Researcher: The target is a DUF3240 domain-containing protein from a Spirochaetaceae bacterium: MDVTRTEIIANRALEEDIIERLREHGVPPLYTKVPAVHGAGSSGERHGDHVWPEENVLFLFYTDGAVARTIVDVVRSIKRQYPDTGVKLYQYQVDAIVL

The starting nanobody, numbered sequentially along its chain, is: QVQLQESGGGLVQAGGSLRLSCAASGQTDNTAFMGWFRQAPGKEREFVALISLDSGSTYYADSVQGRFTISRDNAETTVYLQMNSLKPEDTAVYYCAAYRLYPLPAYVLQQYWGQGTQVTVSS

Modeller: All the structures and binding effects we discuss are predicted by computation rather than measured.

Researcher: What does Y102K, in CDR3, do in the first round?

Modeller: Predicted affinity is lower. Tyr102 rests against the target's Met1, and with lysine the binder cannot be placed reliably. A flexible, positive side chain may be a poor partner for methionine. The starting design remains our template, the best so far.

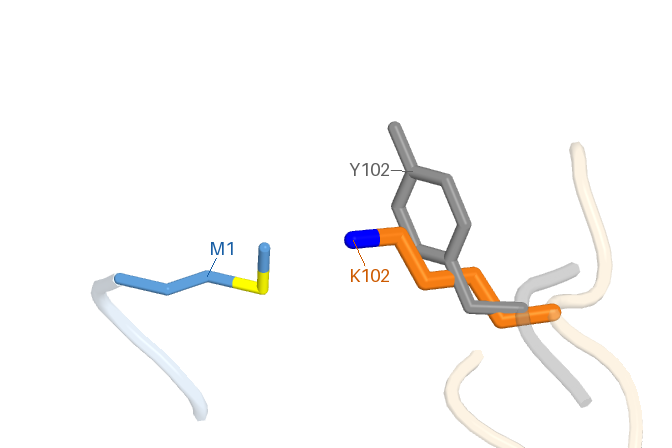
Y102K beside target Met1, with the old side chain gray, the new one orange and the target's residues blue. Here and below, any dashes link polar atoms that lie close in one sampled model; a bond that most other predictions lack is treated as absent in the text.

Researcher: And Y59Q, in CDR2?

Modeller: It is predicted to be neutral, so the template stands. Glutamine lies against the target's Arg23 as tyrosine does, suggesting that this contact needs no ring. Binder Asp62 also comes near the target's like-charged Glu20.

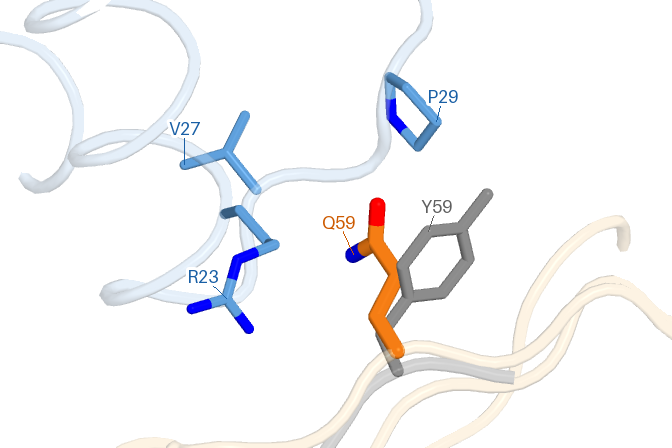
Y59Q with target Arg23, Val27 and Pro29.

Researcher: What about F33G+Y99F, in CDR1 and CDR3?

Modeller: The calculation disfavors the pair and yields no trustworthy complex. In the template, Phe33 covers target Pro28, Pro29 and Leu30, while Tyr99 touches target Pro28 and Val67 and hydrogen-bonds to the Gly26 backbone. Glycine removes a ring and phenylalanine a hydroxyl, and either loss could matter.

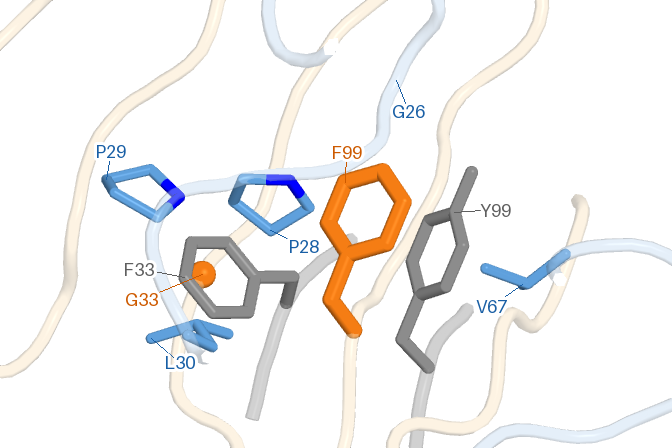
F33G+Y99F with target Gly26, Pro28, Pro29, Leu30 and Val67.

Researcher: How does L104K+Q111R fare in CDR3?

Modeller: Predicted affinity is higher, and this becomes the template. Lys104 gives up leucine's contact with target Ala96. Arg111 keeps glutamine's backbone hydrogen bond to target Asp64 and its packing on Val67, and adds a hydrogen bond to target Thr70. Elsewhere, binder Tyr60 gains a backbone hydrogen bond and Asp62 a salt bridge, both with target Arg23. Arginine's reach may help, but neither change is tested alone.

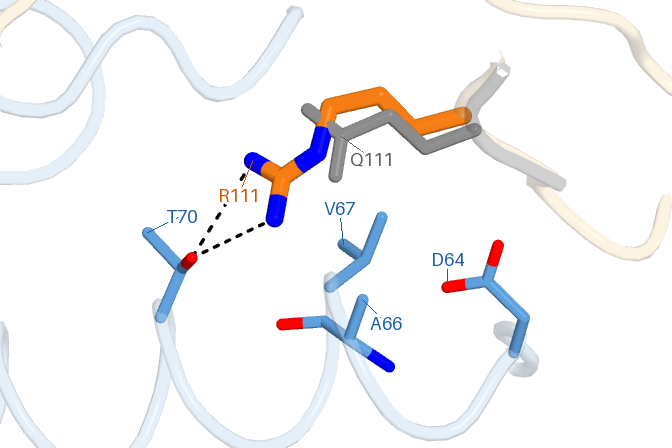
Q111R with target Asp64, Ala66, Val67 and Thr70.

Researcher: What happens with F33W?

Modeller: It is predicted to be beneficial and is carried forward. Tryptophan meets the same target residues, Pro28, Pro29 and Leu30, and its broader ring probably covers that nonpolar patch better. The gain comes even though binder Tyr60 and Asp62 lose their bonds to target Arg23.

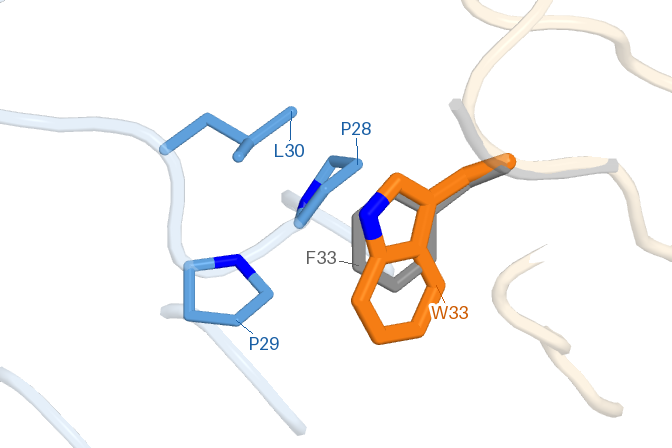
F33W with target Pro28, Pro29 and Leu30.

Researcher: And L50V+Y99F, in CDR2 and CDR3?

Modeller: Predicted affinity is much lower, with no dependable binding geometry. Binder Leu50 and Tyr99 both lean on target Pro28. Valine has less reach, and phenylalanine lacks a hydroxyl to offer target Gly26, though their effects cannot be separated.

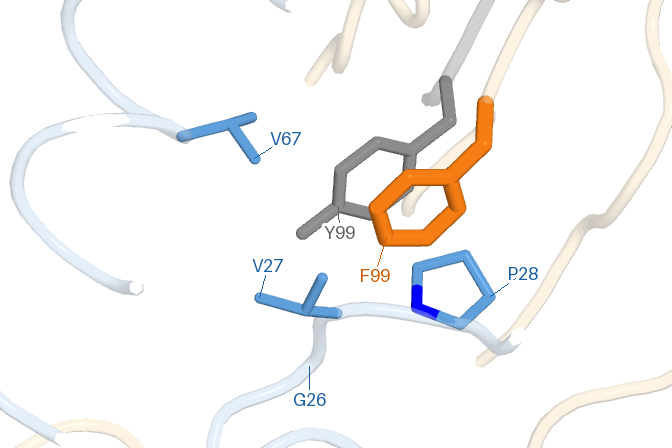
Y99F with target Gly26, Val27, Pro28 and Val67.

Researcher: What does Y99L+R111K give?

Modeller: It is strongly disfavored by the calculation, and the binder's placement is uncertain. Leucine drops both the ring and the hydroxyl that tyrosine presents to target Pro28 and Gly26. Lysine keeps the charge but may not reproduce Arg111's hydrogen bonds, which in this template reach target Thr70 and the Ala66 backbone.

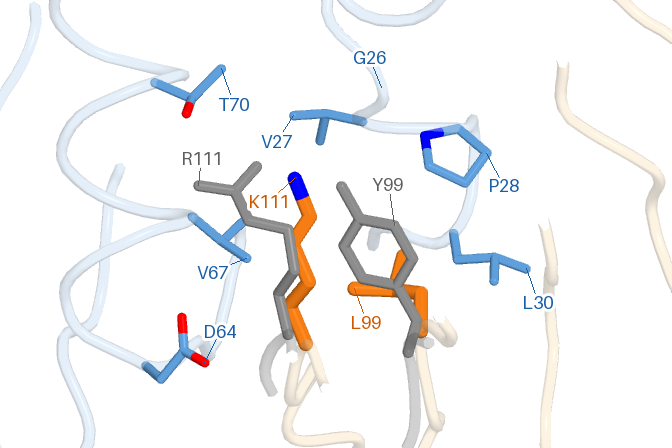
Y99L+R111K with target Gly26, Pro28, Asp64, Val67 and Thr70.

Researcher: How about P105F, in CDR3?

Modeller: Predicted affinity is about the same, so proline stays. Pro105 only grazes target Val98 and Leu99, whereas phenylalanine settles against target Met1, Ala96 and Val98. The contacts do not explain why this extra packing brings no gain.

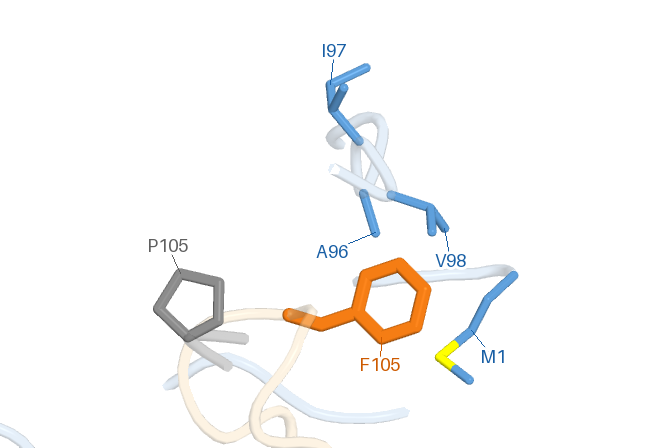
P105F, with the old binder laid onto the new pose, near target Met1, Ala96, Ile97 and Val98.

Researcher: And L109Y, further along that loop?

Modeller: It is predicted to be strongly deleterious. Leu109 nestles against target Leu30 and Thr63, and its backbone pairs with those of target Tyr62 and Asp64. Tyrosine keeps all this and adds target Pro28 and Val67, but binder Leu101 loses target Leu30 and binder Val108 loses target Thr63. The bulkier ring may crowd its neighbours.

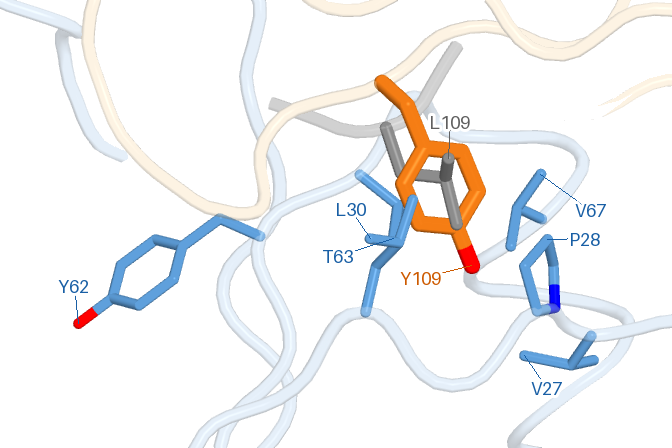
L109Y with target Val27, Pro28, Leu30, Tyr62, Thr63 and Val67.

Researcher: What does Y102W do?

Modeller: The change is predicted to be neutral and is not kept. Tryptophan only brushes target Met1, where tyrosine packs against it, so close contact from this position seems dispensable.

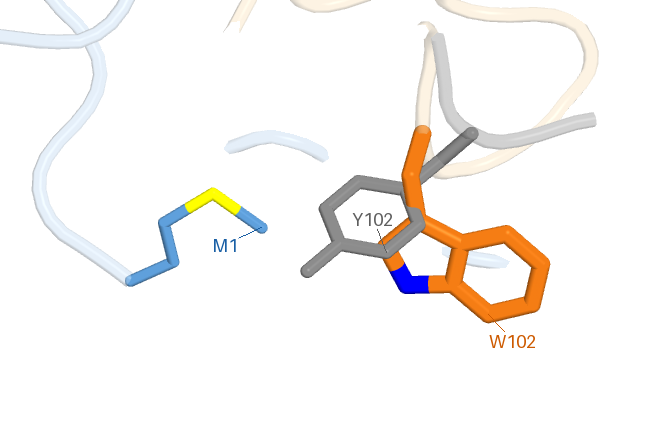
Y102W beside target Met1.

Researcher: What comes of Y59T+L109E?

Modeller: Predicted affinity is far lower, and no reliable complex emerges. The template's Tyr59 spans target Arg23 and Pro29, which threonine may be too short to do. Glutamate would put a charge beside target Leu30, in a spot that leucine fills, and burying charge is usually costly.

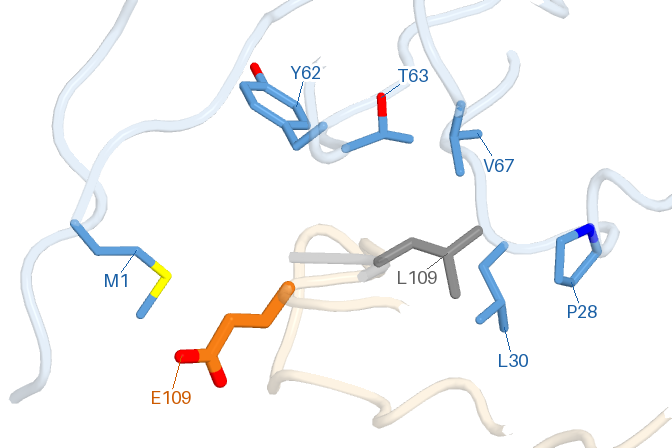
L109E with target Met1, Pro28, Leu30, Tyr62, Thr63 and Val67.

Researcher: And Y59H+R111H?

Modeller: The calculation strongly disfavors it and leaves the pose unresolved. Histidine offers target Arg23 and Pro29 less surface than tyrosine, and probably cannot match arginine's reach toward target Ala66 and Thr70. Either change could be responsible.

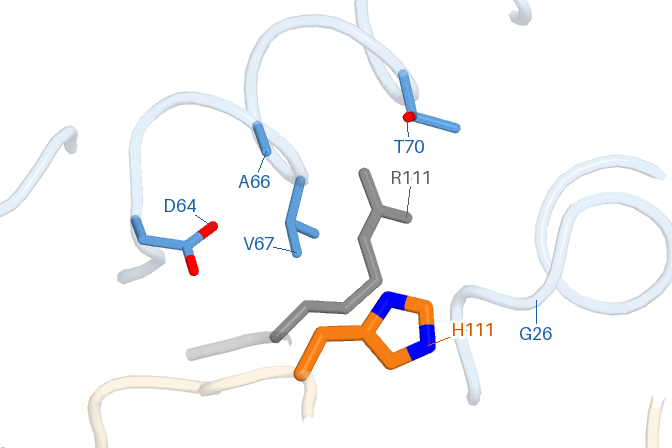
R111H with target Gly26, Asp64, Ala66, Val67 and Thr70.

Researcher: How does W33F+Y102H compare with the template?

Modeller: Its predicted affinity is lower. Phe33 still covers target Pro28, Pro29 and Leu30, and His102 keeps the contact with target Met1, while binder Tyr59 loses target Pro29. A cost from the smaller ring at 33 would fit the F33W round, though histidine may contribute.

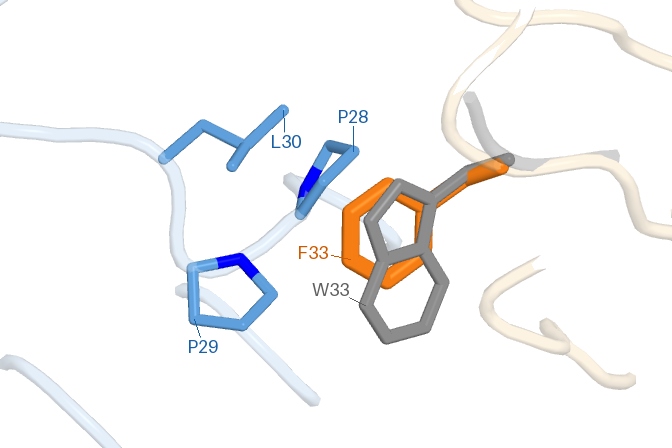
W33F with target Pro28, Pro29 and Leu30.

Researcher: What about Y59D+L109Y?

Modeller: This pair is predicted to be highly deleterious, with no convincing pose. Aspartate removes the ring lying on target Arg23 and Pro29. However, tyrosine at 109 is already strongly disfavored alone, so we learn little about Asp59.

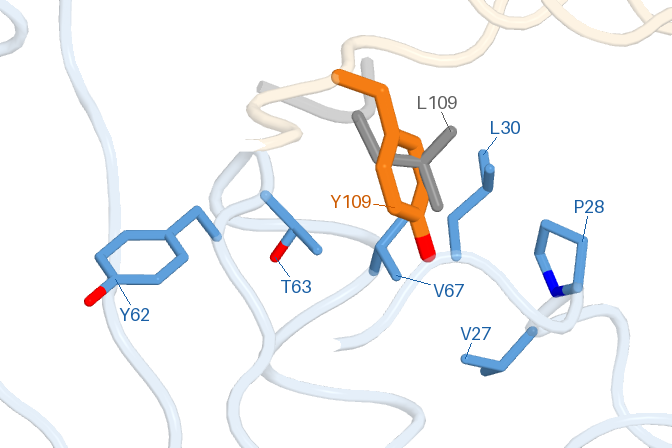
L109Y with target Val27, Pro28, Leu30, Tyr62, Thr63 and Val67.

Researcher: And Y102D+R111Q?

Modeller: It is disfavored by the calculation. Asp102 scarcely reaches target Met1. Gln111 retains the backbone bond to target Asp64 and the contact with Val67, but lacks arginine's hydrogen bonds to target Ala66 and Thr70. That loss is a plausible cause, though not isolated here.

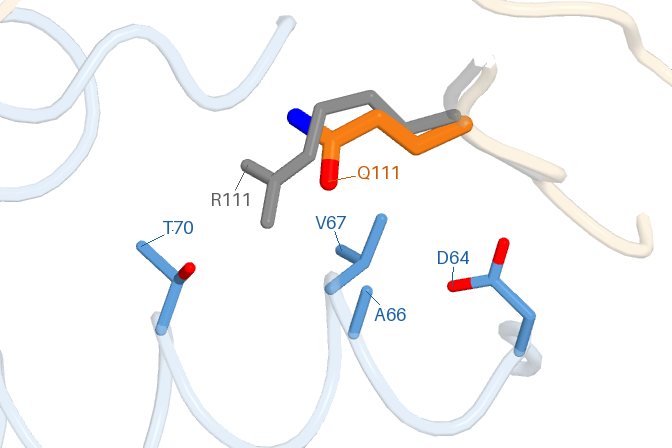
R111Q with target Asp64, Ala66, Val67 and Thr70.

Researcher: What does Y59Q do on the current template?

Modeller: Here predicted affinity is higher, and the change is kept. Glutamine stays on target Arg23 and lets go of Pro29, while binder Leu50 leaves target Pro28. Binder Tyr60 regains its backbone hydrogen bond to target Arg23, and Asp62 its salt bridge. The slimmer side chain may make room for these bonds, which it does not bring in the second round. A change's effect can depend on its background.

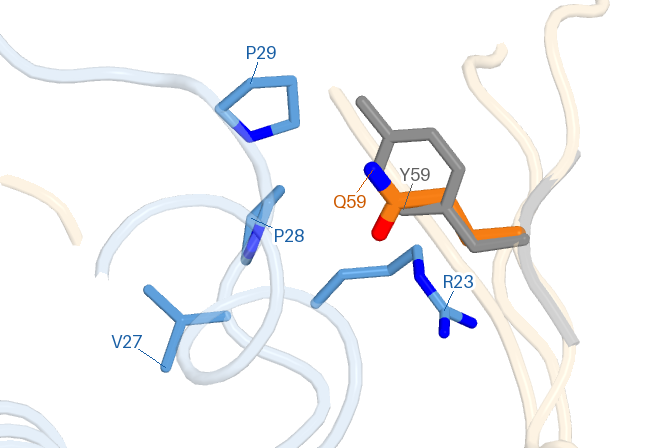
Y59Q with target Arg23, Val27, Pro28 and Pro29.

Researcher: How does Y102D+P105F fare?

Modeller: The calculation favors it, making it the new template. Asp102 has no lasting target contact, while Phe105, replacing a proline that has none in the preceding template, takes over packing on target Met1. Perhaps one ring there is enough, which would fit the neutral P105F round, but the background also differs and neither change earns sole credit.

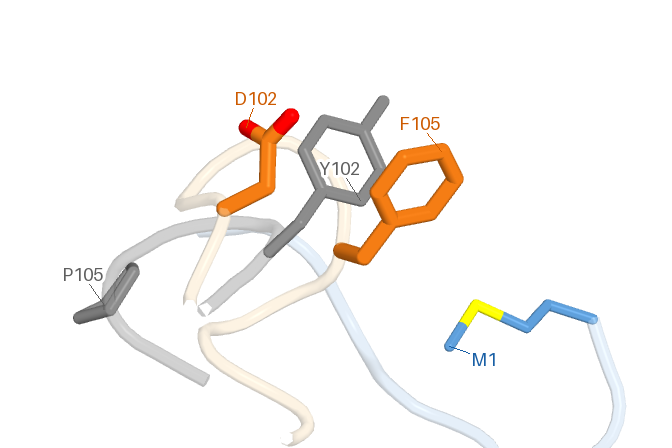
Y102D+P105F near target Met1, with the old binder laid onto the new pose.

Researcher: And W33Y?

Modeller: Predicted affinity is lower, so tryptophan stays. Tyrosine still meets target Pro28, Pro29 and Leu30, but binder Leu50 loses target Gly26 and binder Leu109 loses target Leu30. As with phenylalanine, a single ring seems to suit this patch less well.

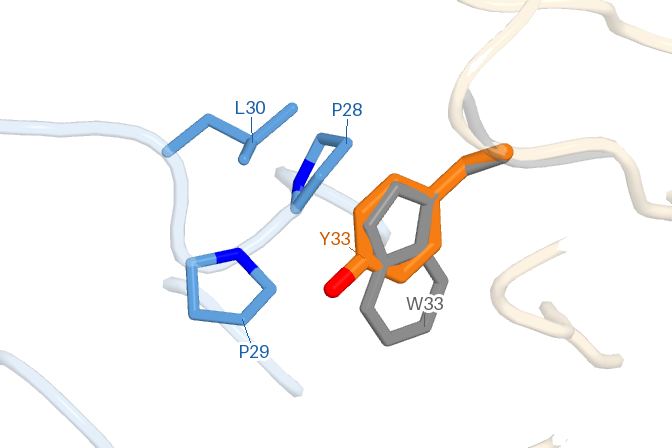
W33Y with target Pro28, Pro29 and Leu30.

Researcher: Which design is best overall?

Modeller: The one carrying F33W+Y59Q+Y102D+L104K+P105F+Q111R, with a confidently modelled interface and far higher predicted affinity than the start: QVQLQESGGGLVQAGGSLRLSCAASGQTDNTAWMGWFRQAPGKEREFVALISLDSGSTQYADSVQGRFTISRDNAETTVYLQMNSLKPEDTAVYYCAAYRLDPKFAYVLQRYWGQGTQVTVSS

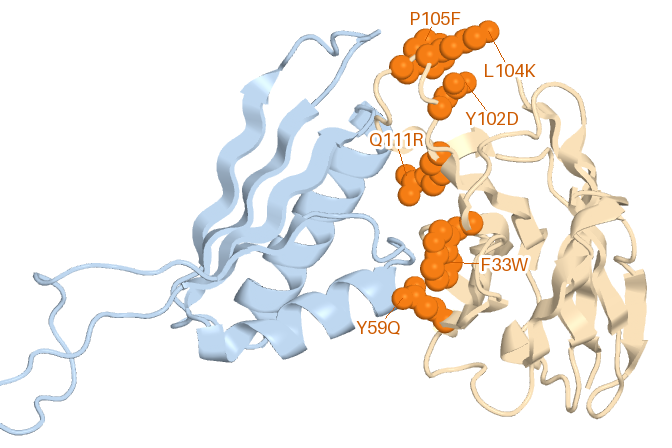
The final complex, with the target pale blue, the binder pale orange and side chains that differ from the start as orange spheres.

Researcher: So what does this target want from a binder?

Modeller: The predictions favor a broad aromatic side chain, tryptophan, at binder position 33 over target Pro28, Pro29 and Leu30. They favor a compact nonpolar leucine at 109, where the backbone pairs with target Tyr62 and Asp64. Once the other early gains are in place, they also prefer glutamine at 59, joining binder Tyr60 and Asp62 around target Arg23.

Less certainly, because the support comes from paired changes, they favor Tyr99 bonding to the target's Gly26 backbone, a long hydrogen-bond donor in Arg111 reaching target Ala66 and Thr70, and Phe105 on target Met1 in combination with Asp102.

They argue against tyrosine at binder position 109, lysine at 102 and smaller rings at 33, and probably against glutamate at 109 or replacing Tyr99 or Arg111. Added contacts alone do not ensure higher predicted affinity.